Client: What is the starting design, and how does it sit on the target?

Consultant: It is a 64-residue minibinder against a bacterial Activator of Hsp90 ATPase homologue 1/2-like C-terminal domain-containing protein. Every structure and binding effect here is computed, not measured.

Client: These are the sequences.

Target: MKTIYTIGEDKKTLIAERSFTAPLEKVWAAWTDSDLLEKWWAPAPWMARTKSFEFKEGGAWHYYMEGPEGEKHWCLNSYLIITPLASFTAVDSFCDEDGKVNEDLPTSHWEVQFDEEGDTVKIIVTTTYASEKDLGVVTDMGMKEGFNQGLDQLEALLAG

Starting binder: GRRARELLKEFKSLPPGLPFAPFFVYDRLREAAEEEEDDEEEVEELERKVEMYREWLEELRRRR

The two are predicted to dock like this:
């Protein structure tokens, strides 16, 4: 299936929409279980590796993206509001191995909505950056390409 | 080629500051670095991306 991207009216928000043919519970689990996230989140040949995971309001996913030459890019996804089987919000940050957020680097706000439509689930991912310029850098550096690759991996995971 | 290998070294020295995006540039740079010769258009595009990213990181540090 194809991902549709739109720019929000504030010009600093990117909205991605994609549908998956799978049960809602399976799609929800793929976004909310670190063992499953590790199978699709990182665009190949990168892999996500979890250090700790607590999917609850105030919890976090502390992990790194591992490159094919052993590169490690530490990330922290801090969960804010969780409405089971419907949506969650989080702040995505870069951090160190101990989970200390790097305040010199930007963060983004994520909302992931799950909309069941017959035998499909439409996922709406809304990401908000600090400014129009920041969103521009994100997209110019290839965020859509990398995220598309991850979502293609998710589609394959759900089909298997 | 040689320009892509030098550019990859520079990019690796910069902190990761964006979700998903740096991996795409990493992969393109790695592939270009493995080629016998540089593709001028591709390397110029990648160089612009690395320069934009570096300048953006510097701007963020000045504004925090």
């Amino acid at each position: 299936m194809k991902t549709i991207y739109t720019i929000g009216e504030d010009k600093k928000t990117l909205i991605a929409e994609r549908s998956f043919t799978a049960p809602l519970e399976k799609v929800w689990a793929a976004w909310t279980d670190s063992d499953l996230l590790e199978k699709w989140w990182a665009p190949a040949p990168w892999m996500a590796r979890t250090k700790s995971f607590e999917f609850k309001e105030g919890g976090a996913w502390h992990y790194y993206m591992e490159g094919p030459e052993g590169e490690k890019h530490w990330c922290l996804n801090s969960y804010l509001i969780i409405t089971p089987l419907a949506s969650f919000t989080a702040v995505d940050s870069f951090c160190d191995e101990d989970g200390k957020v790097n305040e010199d680097l930007p963060t983004s706000h994520w909302e992931v909505q799950f909309d069941e439509e017959g035998d499909t689930v439409k996922i709406i991912v809304t990401t908000t950056y600090a400014s129009e310029k920041d969103l521009g850098v994100v997209t110019d550096m290839g965020m859509k390409e990398g995220f598309n690759q991850g979502l293609d991996q998710l589609e394959a995971l759900l089909a298997g | 080629g040689r320009r892509a290998r030098e550019l990859l070294k520079e990019f690796k020295s910069l902190p990761p500051g964006l979700p998903f995006a740096p991996f795409f540039v990493y992969d393109r740079l790695r592939e270009a670095a493995e080629e016998e010769e540089d593709d001028e258009e591709e390397v110029e595009e990648l160089e612009r991306k690395v320069e934009m990213y570096r300048e953006w990181l510097e701007e963020l540090r000045r504004r925090r």

Consultant: The binder's first loop and second helix lie against a largely hydrophobic surface that includes target W41, W46, F94 and M141. Its third helix runs past target P106 and V137, and salt bridges dot the edges.

Client: What happens in the first trial, D27F?

Consultant: Binder D27, in the second helix, hydrogen-bonds to target W46. With the change, predicted binding is weaker. Phenylalanine rests on target P45 and W46, but that packing apparently cannot repay the lost hydrogen bond.

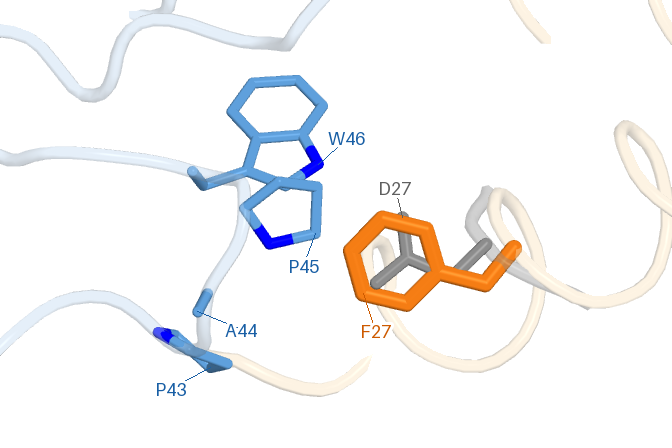
D27F beside target P45 and W46, with the old side chain gray, the new one orange and target residues blue. Each close-up shows one of several predicted models, with close polar atoms joined by dashes; the text counts only contacts that most of the models share.

Client: And L60Y, in the third helix?

Consultant: Binder L60 leans on target P106. The trial ranks about the same, so the baseline stays. Tyrosine also reaches target D104 and L105, showing that a wider footprint need not improve a design.

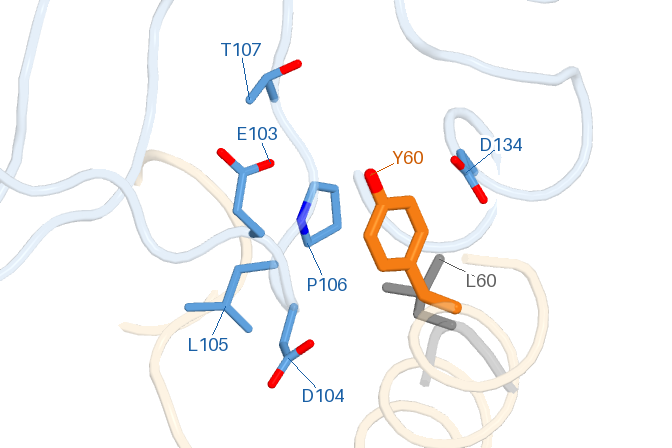
L60Y with target D104, L105 and P106.

Client: What about G17D with R30K?

Consultant: Binder G17, in the loop, grazes target F94, L105 and P106, while R30 touches target P68 and forms a salt bridge with E71. The pair ranks worse. Lysine bridges to target E69 instead, aspartate makes little contact, and neighboring loop residues lose packing. The loop may be disturbed, though either change could be responsible.

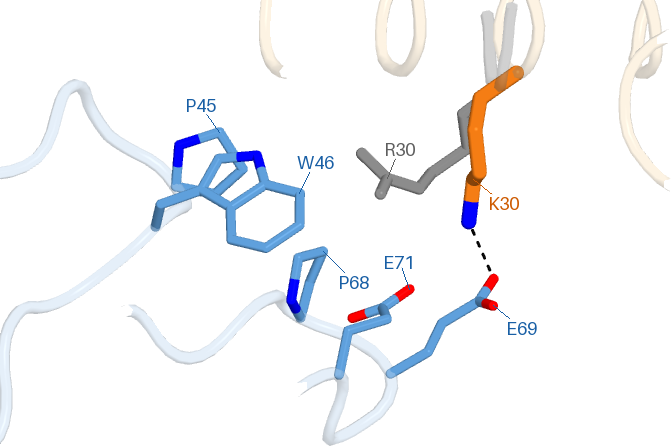
R30K near target P68, E69 and E71.

Client: What does F24G do?

Consultant: Binder F24, in the second helix, lies against target G142 and E145. Predicted binding is stronger, and this becomes the baseline. Glycine has no stable target contact, but binder P19 now meets target V138 and M143, and K12 bridges to target E71, while some other loop contacts go. Perhaps the bulky ring keeps the binder from settling.

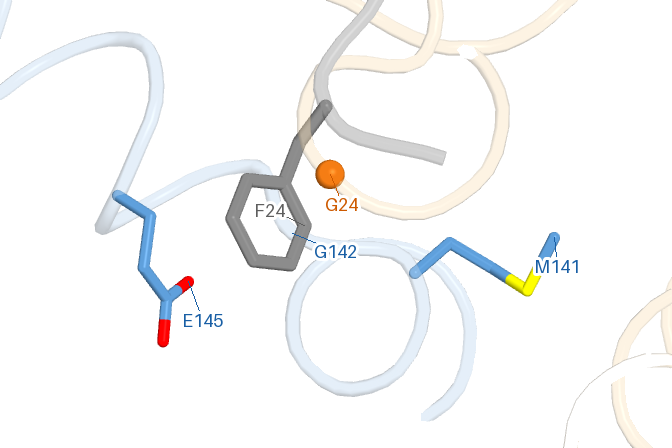
F24G opposite target M141, G142 and E145.

Client: With G24 in place, how do P19L and P22Y fare?

Consultant: Binder P19 touches target V138 and M143, and P22 touches target H73. Together the changes rank better, and both join the baseline. Leucine reaches target W41, while tyrosine keeps the H73 contact. Larger side chains may fill this surface better, or removing prolines may relax the backbone; neither change can take sole credit.

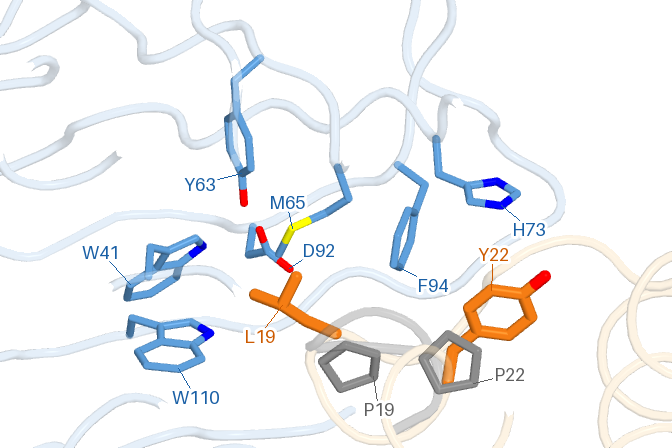
P19L and P22Y among target W41, M65, H73 and F94.

Client: Next, F20M with A21F?

Consultant: Binder F20 occupies a pocket formed by target W41, P43, W110, M143, G146 and F147, and A21 sits against target M141. Predicted binding is far weaker. Methionine retains only W41, and the new ring lands on target W41 and M65. The segment seems displaced, but this trial cannot say by which change.

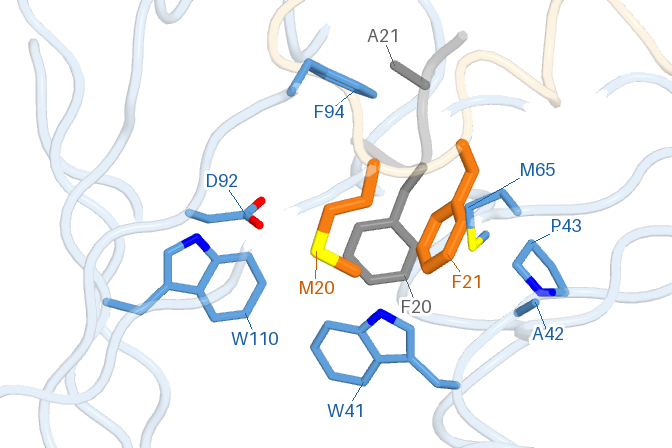
F20M and A21F near target W41, P43, M65 and W110.

Client: How about L19F?

Consultant: Binder L19 rests on target W41. This one ranks worse. Phenylalanine leaves W41 for target C75, D92, S93 and F94. Leucine may simply fit beside the tryptophan where a rigid ring cannot.

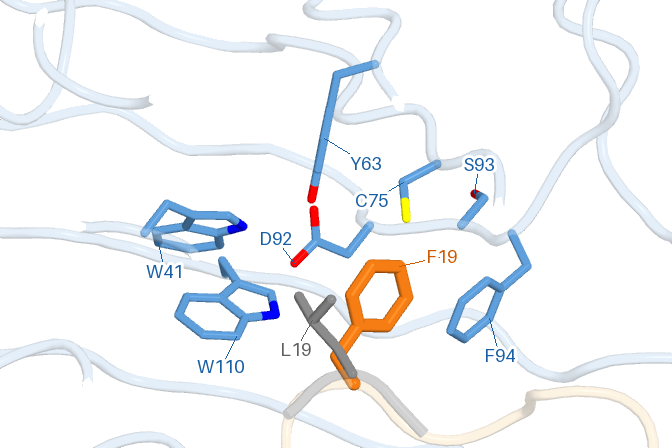
L19F with target W41, C75, D92, S93 and F94.

Client: And G17V plus R64H?

Consultant: Binder G17 only brushes the target around L105, and the terminal R64 forms a salt bridge with target D104. The design ranks far worse. Valine settles on target L105 and P106, while histidine finds no lasting partner. The lost charge pair could matter, as could restricting a loop that may need glycine's flexibility.

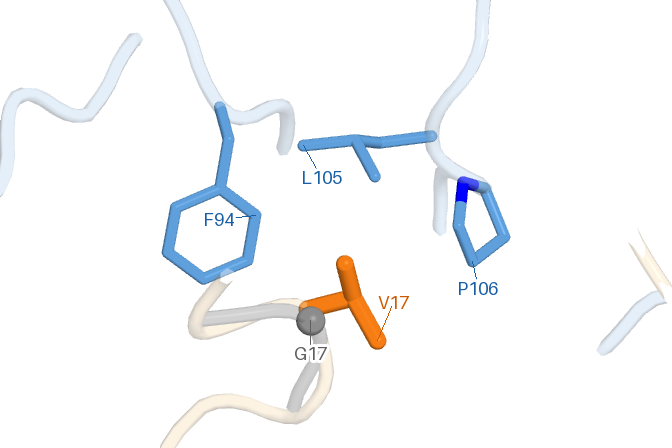
G17V beside target F94, L105 and P106.

Client: What comes of A21V and Y26N?

Consultant: Binder A21 contacts target M141; Y26 lies on target W46 and hydrogen-bonds to E71. Predicted binding is much weaker. Valine adds target V138 and M143, but binder L18 loses M141, and asparagine keeps W46 without reaching E71. Crowding and the missing hydrogen bond are both plausible causes.

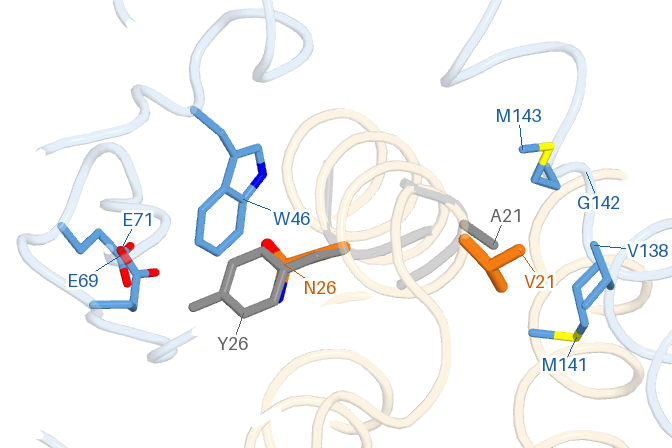
A21V and Y26N with target W46, E71, V138, M141 and M143.

Client: What about F20V?

Consultant: It replaces the binder's ring in the pocket lined by target W41, W110 and F147, and ranks far worse. Valine touches only target M143 and G146. Though hydrophobic, it is probably too short to reach the aromatic walls.

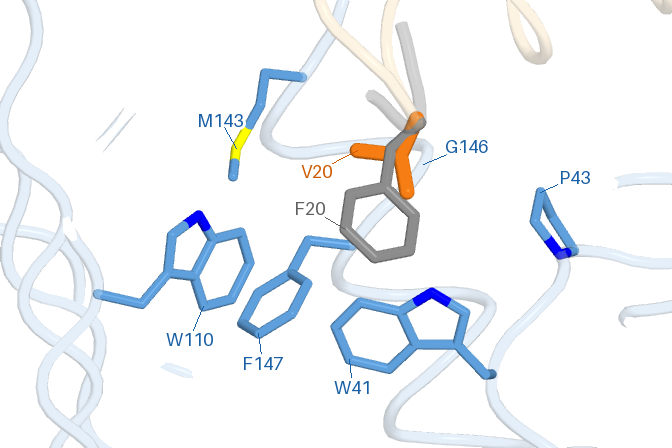
F20V amid target W41, W110, M143, G146 and F147.

Client: And F20M by itself?

Consultant: The same ring leaves the same pocket, and predicted binding is weaker, though less so than with valine. Methionine keeps most of the contacts but misses target W110. Its length probably helps, without matching the broad face of an aromatic ring.

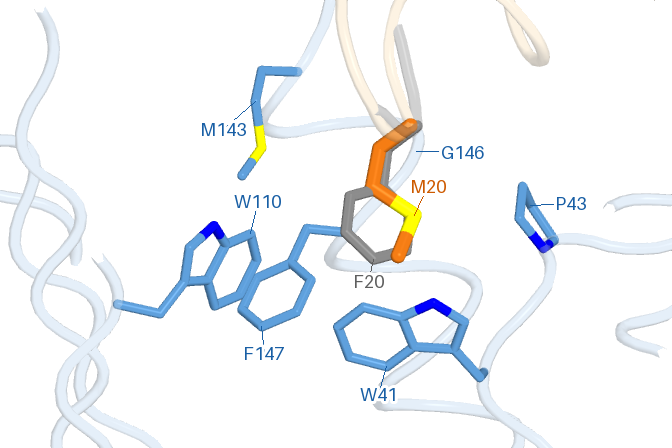
F20M amid target W41, P43, W110, M143 and F147.

Client: How does L18Q do?

Consultant: Binder L18, in the loop, nestles against target V138 and M141. The change ranks worse. Glutamine touches target Y129, V138 and M143 but loses M141, and its polar amide is likely a poor match for this greasy patch.

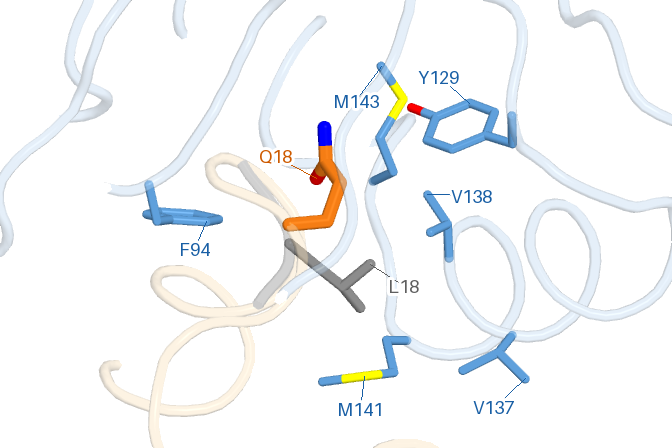
L18Q near target Y129, V138, M141 and M143.

Client: What does A21F do alone?

Consultant: Binder A21 holds just a methyl group against target M141. With the ring, predicted binding is far weaker. It touches target M141 and M143, but binder Y26 loses its packing on target E71, and D27 its hydrogen bond to target W46. The bulk probably shifts the helix, and could account for much of the earlier loss alongside F20M.

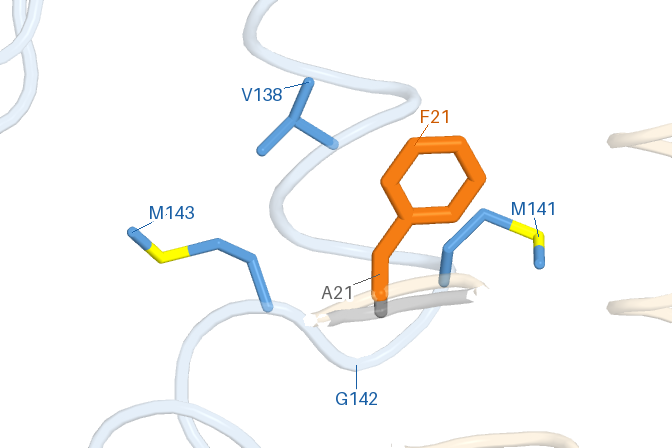
A21F facing target V138, M141, G142 and M143.

Client: And P16S together with F23W?

Consultant: Binder P16 sits on target H73 and F94, which F23 also touches along with target W46 and M65. This pair ranks far worse. Serine makes only glancing contact, tryptophan moves toward target P43, A44, E145 and G146, and binder L18 loses its hydrophobic partners. The binder appears to reposition, and either change could drive that.

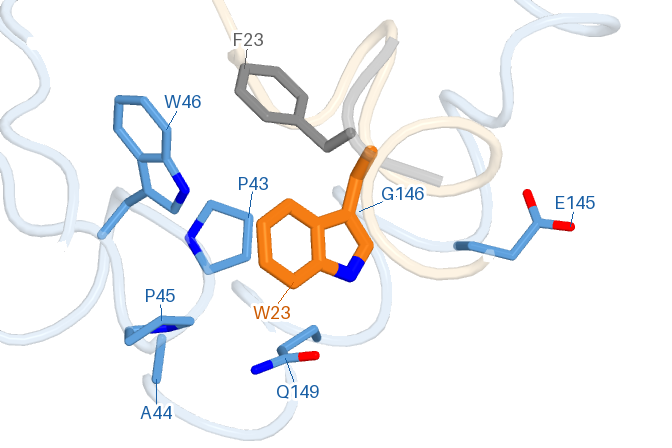
F23W near target P43, A44, W46, E145 and G146, with the old binder laid onto the new pose.

Client: What about L18F with V25K?

Consultant: Binder L18 touches target V138 and M141, and V25 also meets M141. Predicted binding comes out weaker. The ring spreads over target P106, Y129, D134, V137 and V138 but leaves M141, where lysine remains. Either the ring's size or a charge beside methionine may be the cost.

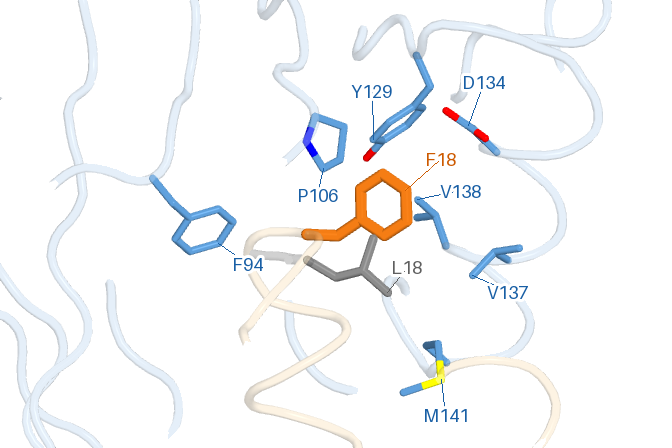
L18F among target P106, Y129, D134, V137, V138 and M141.

Client: And F20D with R64E?

Consultant: Binder F20 fills the aromatic pocket, and R64 pairs with target D104. The result ranks far worse. Aspartate hardly contacts the pocket, and glutamate puts a negative charge near D104. An unfilled pocket and repulsion probably both hurt, though their shares are unknown.

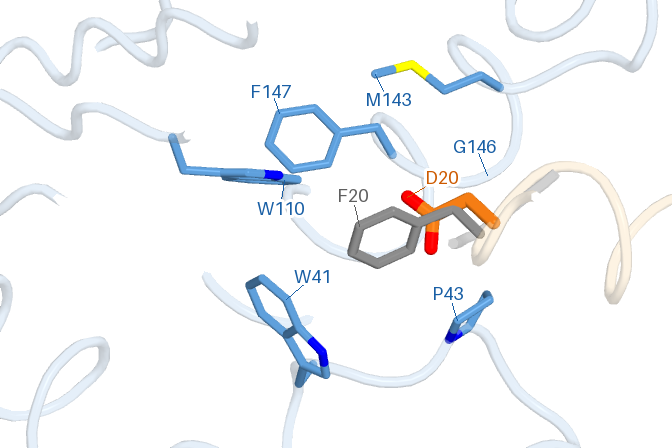
F20D with target W41, W110, M143, G146 and F147.

Client: Which design is best overall?

Consultant: The one carrying F24G, P19L and P22Y. It ranks far better than the start, and its predicted interface is confident.

Final binder: GRRARELLKEFKSLPPGLLFAYFGVYDRLREAAEEEEDDEEEVEELERKVEMYREWLEELRRRR

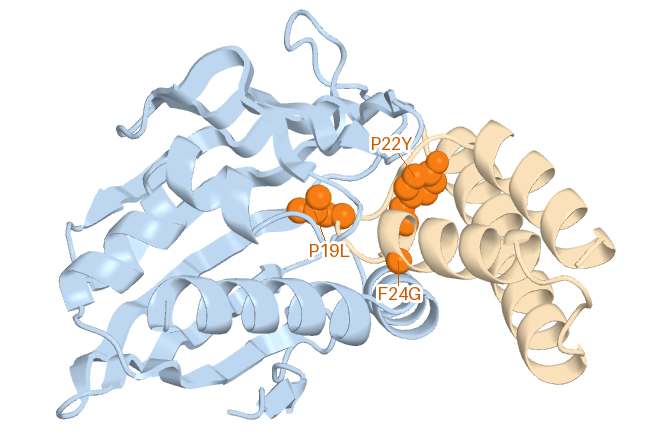
The final complex, target pale blue and binder pale orange, with side chains that differ from the start as orange spheres.

Client: So what does this target want from a binder?

Consultant: The predictions favor phenylalanine at binder position 20, filling the pocket of target W41, W110 and F147. Around it they favor leucine at 18, against target V138 and M141, and at 19, against target W41. Small residues suit the stretch facing target M141 and G142: alanine at 21 and glycine at 24. Aspartate at 27 supplies a hydrogen bond to target W46.

With less certainty, since these positions changed only in pairs, they favor keeping binder P16, Y22 and F23 around target H73, G17 in the loop, V25 on target M141, and Y26 and R64 paired with target E71 and D104. Binder W56 and the other third-helix contacts persist, but are mostly untested.

They disfavor shrinking position 20, a polar residue at 18, and phenylalanine at 19, 21, 24 or 27. Here, touching more of the target often fails to strengthen predicted binding.